The target is a DUF2283 domain-containing protein from Chloroflexota, or possibly one domain of it: MEIKYDAKTDMMYIRFNNKKVHMNEVTADDSVVLDLAEDDTVVGIELISPSRYVDNVEEMAFRYTAKDAPAPGAGSTG

The starting design is an antibody Fv with a heavy chain (HC) and a light chain (LC): VH: QVQLKESGPGLVAPSQSLSITCTVSGFSLTDKRIHWVRQPPGKGLEWLGIILKRGDTFYDSALMSRLSISKDNSKSQVFLKMNSLQSTDTAMYYCASDIGDNTLAMEYWGQGTLVTVSA VL: DVLMTQTPLSLPVSLGDQASISCRSSQIEDYPFGARNPEWYLQKPGQSPKLLIYKNSKRASGVPDRFSGSGSGTDFTLKISGVEAEDLGVYYCFQTSVSPGTFGGGTQLEIK

The predicted pose of the binder on its target:
């Protein structure tokens, strides 16, 4: 998954896969553009003016919780 | 009936500012996006920018430092402002609205207004 | 930004011929930010542009079925089957994107 932010236009682009974009659709409120493959799967999304509602477009956190993550072991202090 | 009409100054001196008003009827500016397009005499179409339903604006990258698009939803008016005019800004200026689907295609166009930049 | 390269620049035809106009986008391979939902416009002399085709192949209201759009990726084509005198004018392709939009250079359709 790849994320690009263009500060000149205030657009954020998030690509989920490497399929070819066949068409796009803008949401009714002009907040999101869906980039669709020919089979209608989402290739990516474009966020329009995300600075309106994102606290800091230059920072992001990714947290992953595994399906069967084990409990933290004893002595986990570092 | 959907209609758009551009109203501009006609003749403008170099280095001055251009202001054009697009007056729309038959729809609400909260439901449609408005594009601005120009055409220099004898030349092709040039996309200038767009104002979205909620007021976000996007511009041609080469012109964005000189352009401003705004609107007044209650007056059904969209405004184009361009600073630092040069003779190369002489063109027919159009406003256009989208179809109203989930696309930005320019279905309805105004008749255009000619702006001449000359000393 | 996406460049839309349109060929030919001028297309002389006889009435009743098939005409074909090509448009190529400068698509960047890495991102979905390129020409998508290409559109075609006709500008007749002294008139405002008129939408013909949007979403690659969908005809706008009132557009005769002799007009068809096709293509994929970066290569798009407008075809006119059985050219009529009312079809004369300049054809433009356009890529539809929130930012930035880009017209092709135009193709003048004219009678031989």
């Amino acid at each position: 998954m790849e994320i690009k932010y263009d500060a000149k236009t205030d657009m954020m682009y998030i690509r989920f896969n490497n399929k070819k974009v066949h068409m796009n659709e803008v949401t009714a409120d002009d907040s999101v553009v869906l980039d669709l493959a020919e089979d209608d799967t989402v290739v990516g999304i474009e966020l329009i003016s995300p600075s309106r509602y994102v606290d800091n477009v230059e920072e992001m956190a990714f947290r992953y919780t595994a399906k069967d993550a084990p409990a933290p072991g004893a002595g986990s202090t570092g | 009936q959907v209609q758009l009409k551009e109203s501009g100054p006609g003749l403008v001196a170099p280095s001055q500012s251009l202001s054009i008003t697009c007056t729309v009827s038959g729809f609400s500016l909260t439901d449609k996006r408005i594009h601005w397009v120009r055409q220099p005499p004898g030349k092709g179409l040039e996309w200038l920018g767009i104002i979205l339903k909620r007021g976000d604006t996007f511009y041609d990258s080469a012109l964005m430092s000189r352009l401003s698009i705004s609107k007044d939803n209650s007056k059904s008016q969209v405004f184009l402002k361009m600073n630092s005019l040069q003779s190369t800004d002489t063109a027919m200026y159009y406003c256009a609205s989208d179809i109203g689907d989930n696309t930005l295609a320019m279905e309805y166009w105004g008749q255009g207004t000619l702006v001449t930049v000359s000393a | 930004d996406v460049l839309m390269t349109q060929t030919p620049l001028s297309l002389p035809v006889s009435l009743g011929d098939q005409a074909s106009i090509s448009c190529r986008s400068s698509q960047i391979e890495d991102y979905p930010f390129g020409a998508r939902n290409p559109e075609w416009y006709l500008q007749k002399p002294g008139q405002s542009p008129k939408l013909l085709i949007y979403k690659n192949s969908k005809r706008a209201s009132g557009v005769p079925d002799r007009f068809s759009g096709s293509g994929s990726g970066t290569d798009f084509t407008l075809k006119i089957s059985g050219v009529e005198a009312e079809d004369l004018g300049v054809y433009y392709c356009f890529q539809t994107s929130v930012s930035p939009g880009t017209f092709g250079g135009g193709t003048q359709l004219e009678i031989k």

All structures and binding changes here are computed predictions, not measurements. Numbering runs sequentially along each chain rather than following an antibody scheme, and residues without an HC or LC label belong to the target.

The heavy chain gathers around the target's loop residue Asp30 and nearby Ile48, mostly through CDR-H2, while CDR-H3 meets the strand carrying Glu25 and Val26. The light chain's CDR-L1 spreads over Lys4, Tyr13, Val21, Met23 and Asn24 and forms salt bridges with Asp35 and Glu46.

## Step 1: HC position 52

HC Leu52, in CDR-H2, rests against Asp30 and Ile48. What is the expected effect of HC L52Y on binding?

It is expected to diminish binding, so the starting design stays. Tyrosine touches the same residues, and contacts appear elsewhere, including a hydrogen bond from LC Tyr31 to Glu46. These changes do not explain the loss, though the larger ring may fit less comfortably.

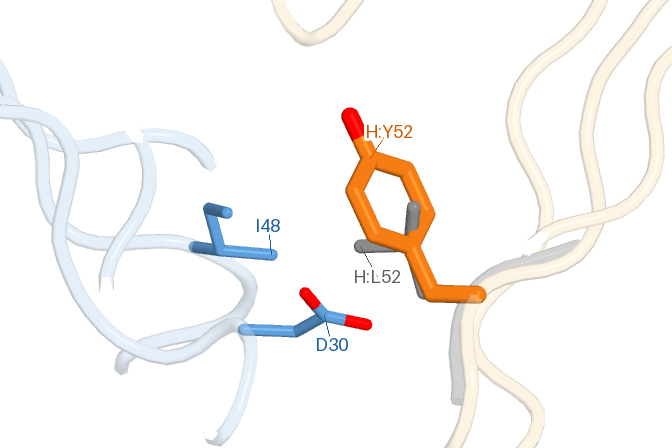
HC L52Y beside Asp30 and Ile48, with the old side chain gray, the new one orange and target residues blue. Dashes in these pictures mark polar contacts in a single prediction; the text goes by what most predictions agree on, which may be fewer bonds.

## Step 2: LC position 32

LC Pro32, in CDR-L1, has no steady contact with the target. Does LC P32F leave predicted binding intact?

Yes, and it improves it, making this the best design so far. Phenylalanine lies against Glu2, Lys4, Tyr13, Ile14 and Arg15, and its backbone hydrogen-bonds to Arg15. Neighboring LC Phe33 also reaches Val43 and Ile45. The broad ring probably helps by covering strand surface that proline left unused.

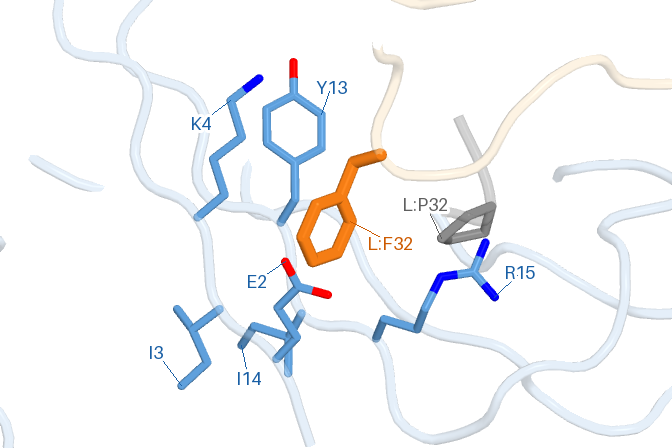
LC P32F near Glu2, Lys4, Tyr13, Ile14 and Arg15, with the old binder laid onto the new pose.

## Step 3: HC position 104

HC Leu104, in CDR-H3, sits against Val26. In what direction, if any, would HC L104S move predicted binding?

Sharply downward, and the swap is dropped. The variant has no reliable modelled pose. Small, polar serine probably cannot replace leucine's hydrophobic contact with valine, and it may also support the loop less well.

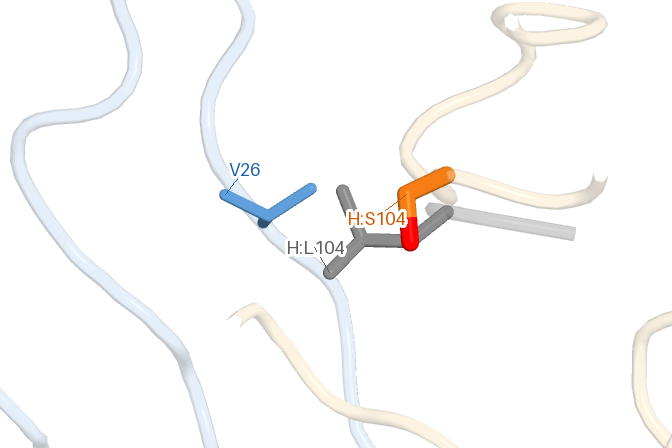
HC L104S beside Val26.

## Step 4: HC position 53

HC Lys53, in CDR-H2, hydrogen-bonds to the backbone of Ala28, lies against Asp30 and bonds to it through its own backbone. Is predicted binding worse or better with HC K53R?

Worse, so lysine stays. Arginine forms salt bridges with Asp29 and Asp30, but the Ala28 bond disappears and HC Arg33 no longer packs against Asp30. The bulkier charged group seems to disturb an arrangement worth more than the new bridges.

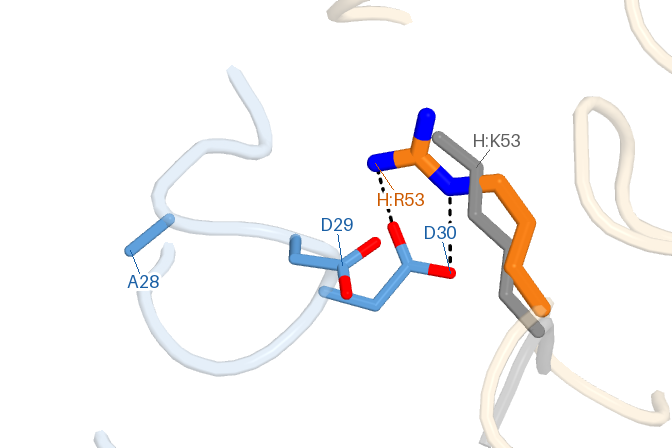
HC K53R beside Ala28, Asp29 and Asp30.

## Step 5: HC position 102 and LC position 99

HC Asn102, in CDR-H3, lies against Glu25 and shares a backbone hydrogen bond with Val26. LC Ser99, in CDR-L3, makes no lasting target contact. What should HC N102I + LC S99Y do to binding?

The pair is expected to diminish it greatly and is dropped. No dependable pose emerges. Isoleucine may suit the acidic Glu25 poorly, or tyrosine may crowd CDR-L3, but the effects cannot be separated.

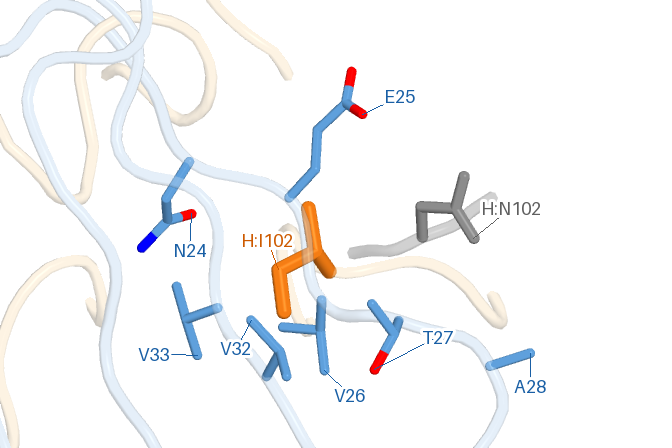
HC N102I near Asn24, Glu25 and Val26, with the variant laid onto the earlier design's pose.

## Step 6: HC position 58 and LC position 99

HC Phe58, in CDR-H2, covers Thr9, Met11 and Ile48, while LC Ser99 has no steady partner. Does predicted binding survive HC F58Y + LC S99Y intact?

No, it is badly impaired, and neither swap is kept. HC Tyr58 retains Met11 and Ile48 but loses Thr9, LC Tyr99 finds no partner, and LC Val98 leaves Ile48. LC S99Y is a suspect because this step and the previous one share it, but it is never tested alone.

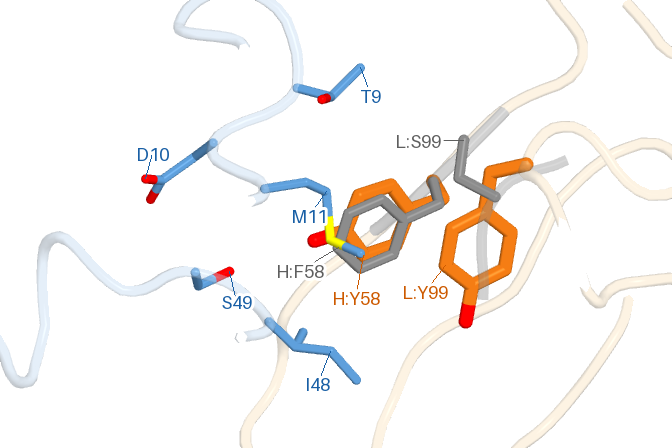
HC F58Y + LC S99Y, with Thr9, Met11 and Ile48 among the target residues drawn.

## Step 7: LC position 32

LC Phe32 spans Glu2, Lys4, Tyr13, Ile14 and Arg15. Which way, if any, would LC F32V move predicted binding?

Downward, so phenylalanine stays. Valine only grazes Tyr13, Asp35 and Glu46, and LC Phe33 loses Arg15, Val21 and Asp35. Since both proline and valine fall short, the site appears to need the ring's size and flat face, beyond mere hydrophobicity.

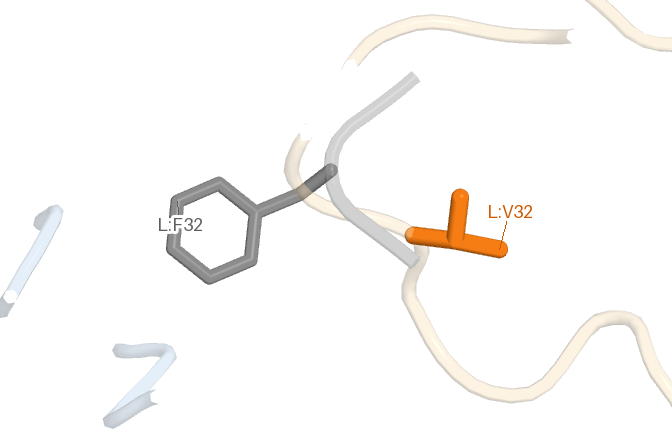
LC F32V, with the old binder laid onto the new pose and no target residue close enough to draw.

## Step 8: LC positions 33 and 36

In CDR-L1, LC Phe33 nestles among residues including Tyr13, Val21, Val43 and Ile45. LC Arg36 touches Val21, Met23 and Asn24 and forms salt bridges with Asp35 and Glu46. Is modelled binding worse or better with LC F33I + LC R36N?

Much worse, and the pair is dropped. Isoleucine holds no steady contact, asparagine merely brushes His22, and LC Phe32 trades Glu2, Ile14 and Arg15 for Met11. The loop seems to lose its seating, though neither swap can be blamed individually.

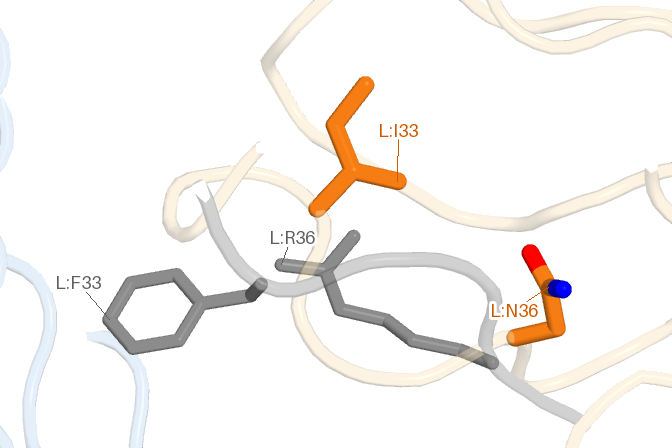
LC F33I + LC R36N, with the old binder laid onto the new pose and no target residue close enough to draw.

## Step 9: HC position 58

HC Phe58 lies across Thr9, Met11 and Ile48. What effect is expected from HC F58I?

Binding is expected to weaken, so phenylalanine stays. Isoleucine scarcely reaches Met11, and a salt bridge between LC Lys55 and Glu25 is lost too. A shorter, branched side chain probably cannot span this largely nonpolar patch.

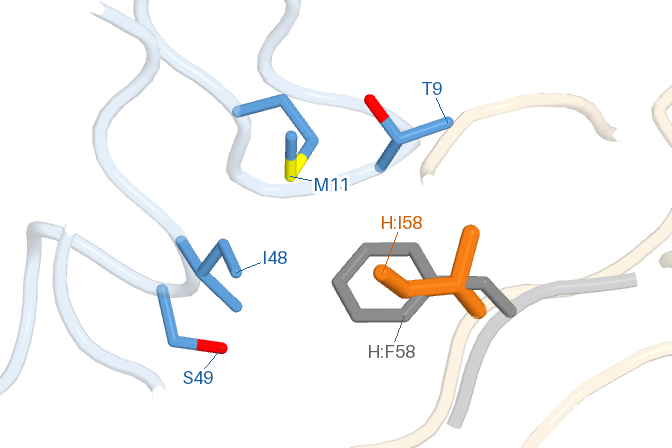
HC F58I near Thr9, Met11, Ile48 and Ser49.

## Step 10: HC position 54

HC Arg54, in CDR-H2, hydrogen-bonds to the backbone of Asp30. Its own backbone bonds to the target's Arg52, whose positive charge sits close to its own. Does HC R54H leave predicted binding intact?

No, it impairs binding, and arginine stays. Histidine rests against Arg52 without either hydrogen bond, and HC Phe58 loses Thr9. Arginine's reach and bonding apparently outweigh any repulsion between the like charges.

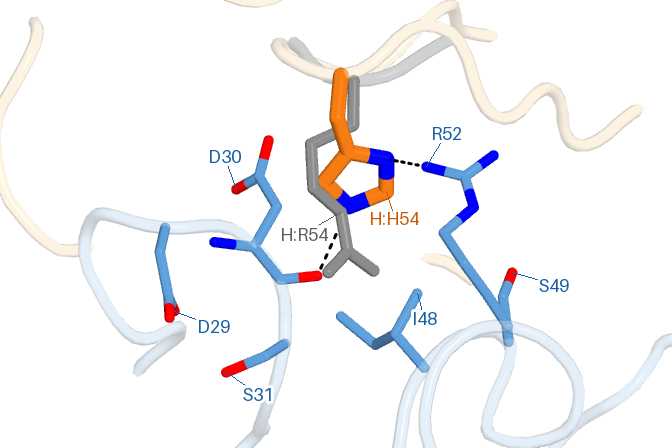
HC R54H near Asp30, Ser31, Ile48 and Arg52.

## Step 11: HC position 33

HC Arg33, in CDR-H1, presses against Asp30 and forms a salt bridge with it. Where would HC R33H send predicted binding?

Steeply downward, and the swap is dropped. The complex can no longer be placed with confidence. Histidine is shorter and mostly uncharged, so it probably cannot reproduce the salt bridge.

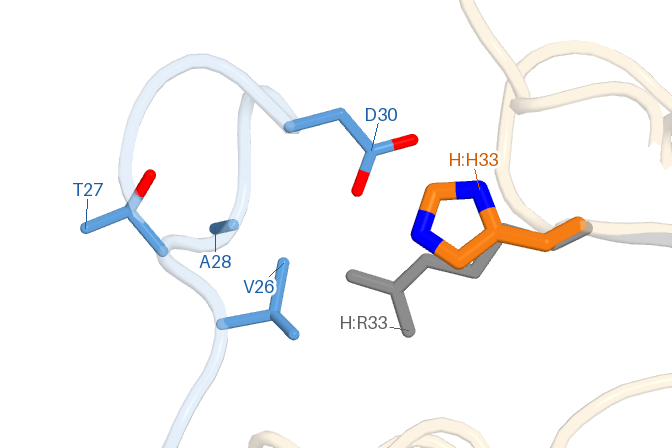
HC R33H near Val26, Thr27, Ala28 and Asp30, with the variant laid onto the earlier design's pose.

## Step 12: LC positions 56 and 100

LC Asn56, in CDR-L2, hydrogen-bonds to His22. LC Pro100, in CDR-L3, has no steady target contact. Is predicted binding worse or better with LC N56H + LC P100S?

Better, and both swaps join LC P32F in the best design so far. The new histidine packs against His22 and hydrogen-bonds to its backbone, while serine stays out of contact. The added packing is a plausible cause, but replacing proline could also relax CDR-L3, so neither swap earns sole credit.

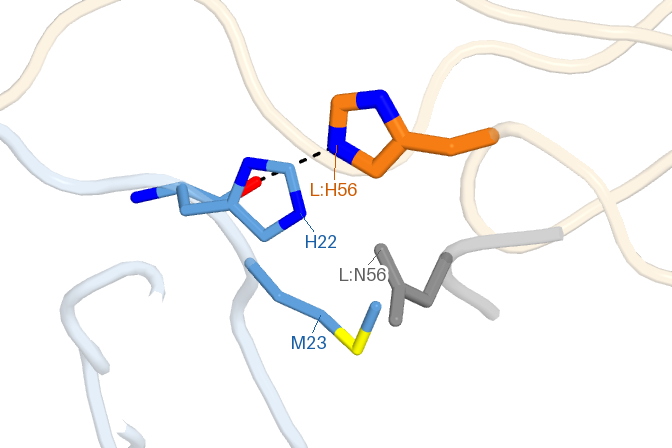
LC N56H beside His22 and Met23.

## Step 13: HC position 34

HC Ile34, in CDR-H1, makes no lasting contact with the target. What is the expected effect of HC I34V?

It is expected to have essentially none, and isoleucine is retained. Valine also stays clear of the target, so this small trim probably leaves the binding surface as it was.

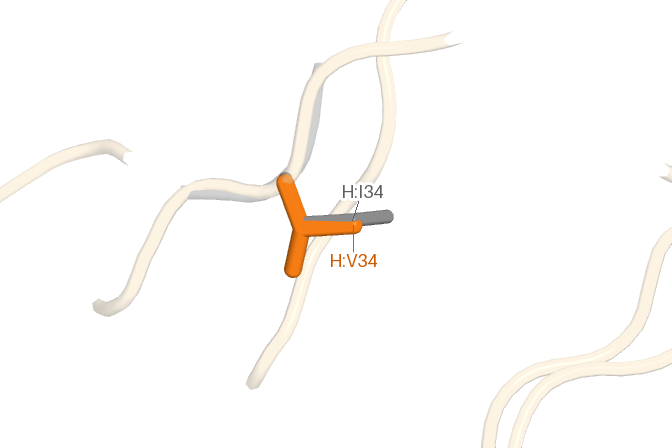
HC I34V, with no target residue close enough to draw.

## Step 14: HC position 33 and LC position 98

HC Arg33 forms its salt bridge with Asp30, and LC Val98, in CDR-L3, touches Val33 and Ile48. Does HC R33Y + LC V98Y leave predicted binding intact?

No, it impairs binding, and the pair is dropped. HC Tyr33 packs against Asp30 and hydrogen-bonds to it, while LC Tyr98 adds Val26 to its partners. However, the salt bridge is gone, HC Leu52 leaves Asp30, and HC Lys53 and HC Arg54 lose their bonds to the backbones of Ala28 and Asp30. A looser hold on this loop likely explains the loss, though either swap could contribute.

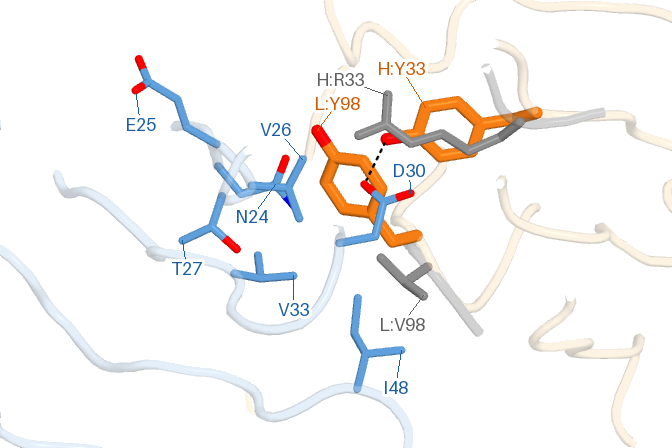
HC R33Y + LC V98Y near Val26, Asp30, Val33 and Ile48.

## Step 15: LC position 38

LC Pro38, in CDR-L1, has no steady partner on the target. In what direction, if any, would LC P38S move predicted binding?

Upward, and the swap is carried into the best design so far. Serine makes no steady contact either, but LC Ala35 now meets Val21 and Met23, and HC Asp56 meets Ile48. Meanwhile, LC Arg36 gives up Asn24 and its salt bridges with Asp35 and Glu46. Removing proline's backbone constraint probably lets the loop settle into a fit that outweighs those bridges.

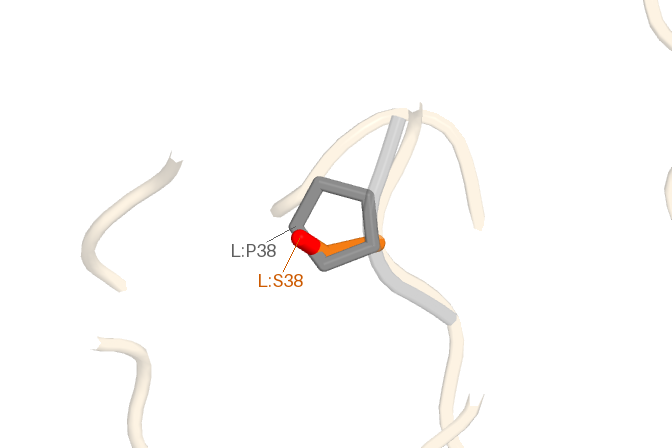
LC P38S, with no target residue close enough to draw.

## Step 16: LC position 30

LC Asp30, in CDR-L1, has no lasting target contact. Is predicted binding worse or better with LC D30E?

Neither; it is about the same, and aspartate stays. The longer glutamate just brushes Lys4, apparently too lightly for the opposite charges to matter.

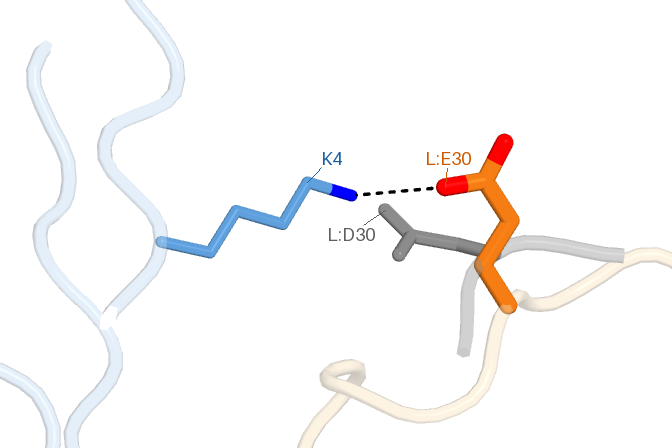
LC D30E near Lys4.

## Step 17: LC position 30

LC Asp30 still has no steady partner. What effect is expected from LC D30Q, which removes its charge?

Essentially none is expected, and the swap is not kept. Glutamine makes no steady contact, and HC Arg54 loses its backbone bond to Arg52 without evident cost. Neither length nor charge seems important at LC position 30.

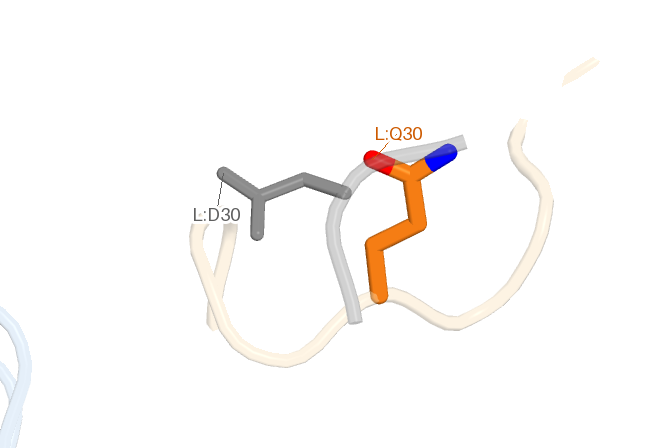
LC D30Q, with the old binder laid onto the new pose and no target residue close enough to draw.

## The resulting design and what the target wants

The best design overall carries LC P32F + LC P38S + LC N56H + LC P100S: VH: QVQLKESGPGLVAPSQSLSITCTVSGFSLTDKRIHWVRQPPGKGLEWLGIILKRGDTFYDSALMSRLSISKDNSKSQVFLKMNSLQSTDTAMYYCASDIGDNTLAMEYWGQGTLVTVSA VL: DVLMTQTPLSLPVSLGDQASISCRSSQIEDYFFGARNSEWYLQKPGQSPKLLIYKHSKRASGVPDRFSGSGSGTDFTLKISGVEAEDLGVYYCFQTSVSSGTFGGGTQLEIK

Its modelled interface is confident, and it is predicted to bind far better than the start.

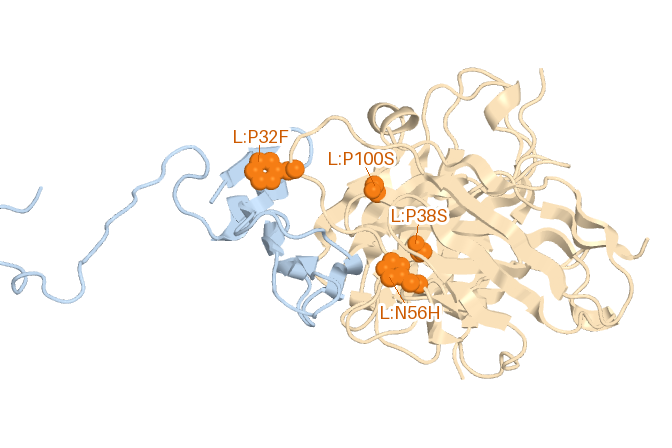
The whole final complex, with the target pale blue, the binder pale orange and side chains that differ from the start as orange spheres.

On the heavy chain, the predictions favor holding the Asp30 loop with long, positive side chains: HC Arg33 for the salt bridge, and HC Lys53 and HC Arg54 for hydrogen bonds to the target's backbone. They favor hydrophobic cover alongside, with HC Leu52 on Ile48, HC Phe58 across Thr9, Met11 and Ile48, and HC Leu104 on Val26. HC Asn102 supplies polar contacts to Glu25 and Val26, though it is never changed alone.

On the light chain, they favor an aromatic ring at LC position 32 over Glu2, Lys4, Tyr13 and Arg15. Serine at LC position 38 appears to let LC Ala35 lie against Val21 and Met23, and LC Phe33 and LC Arg36 no longer feature among the final contacts. LC His56 against His22 is favored together with LC Ser100. HC position 34 and LC position 30 tolerate the modest swaps tried.

The predictions argue against shrinking the hydrophobic anchors, replacing HC Arg33 or HC Arg54 with histidine, or enlarging HC Leu52 to tyrosine or HC Lys53 to arginine. They also suggest caution with tyrosine at LC position 99. Avoid judging a swap by its salt bridges alone, since predicted binding here follows the fit of the whole loop more closely.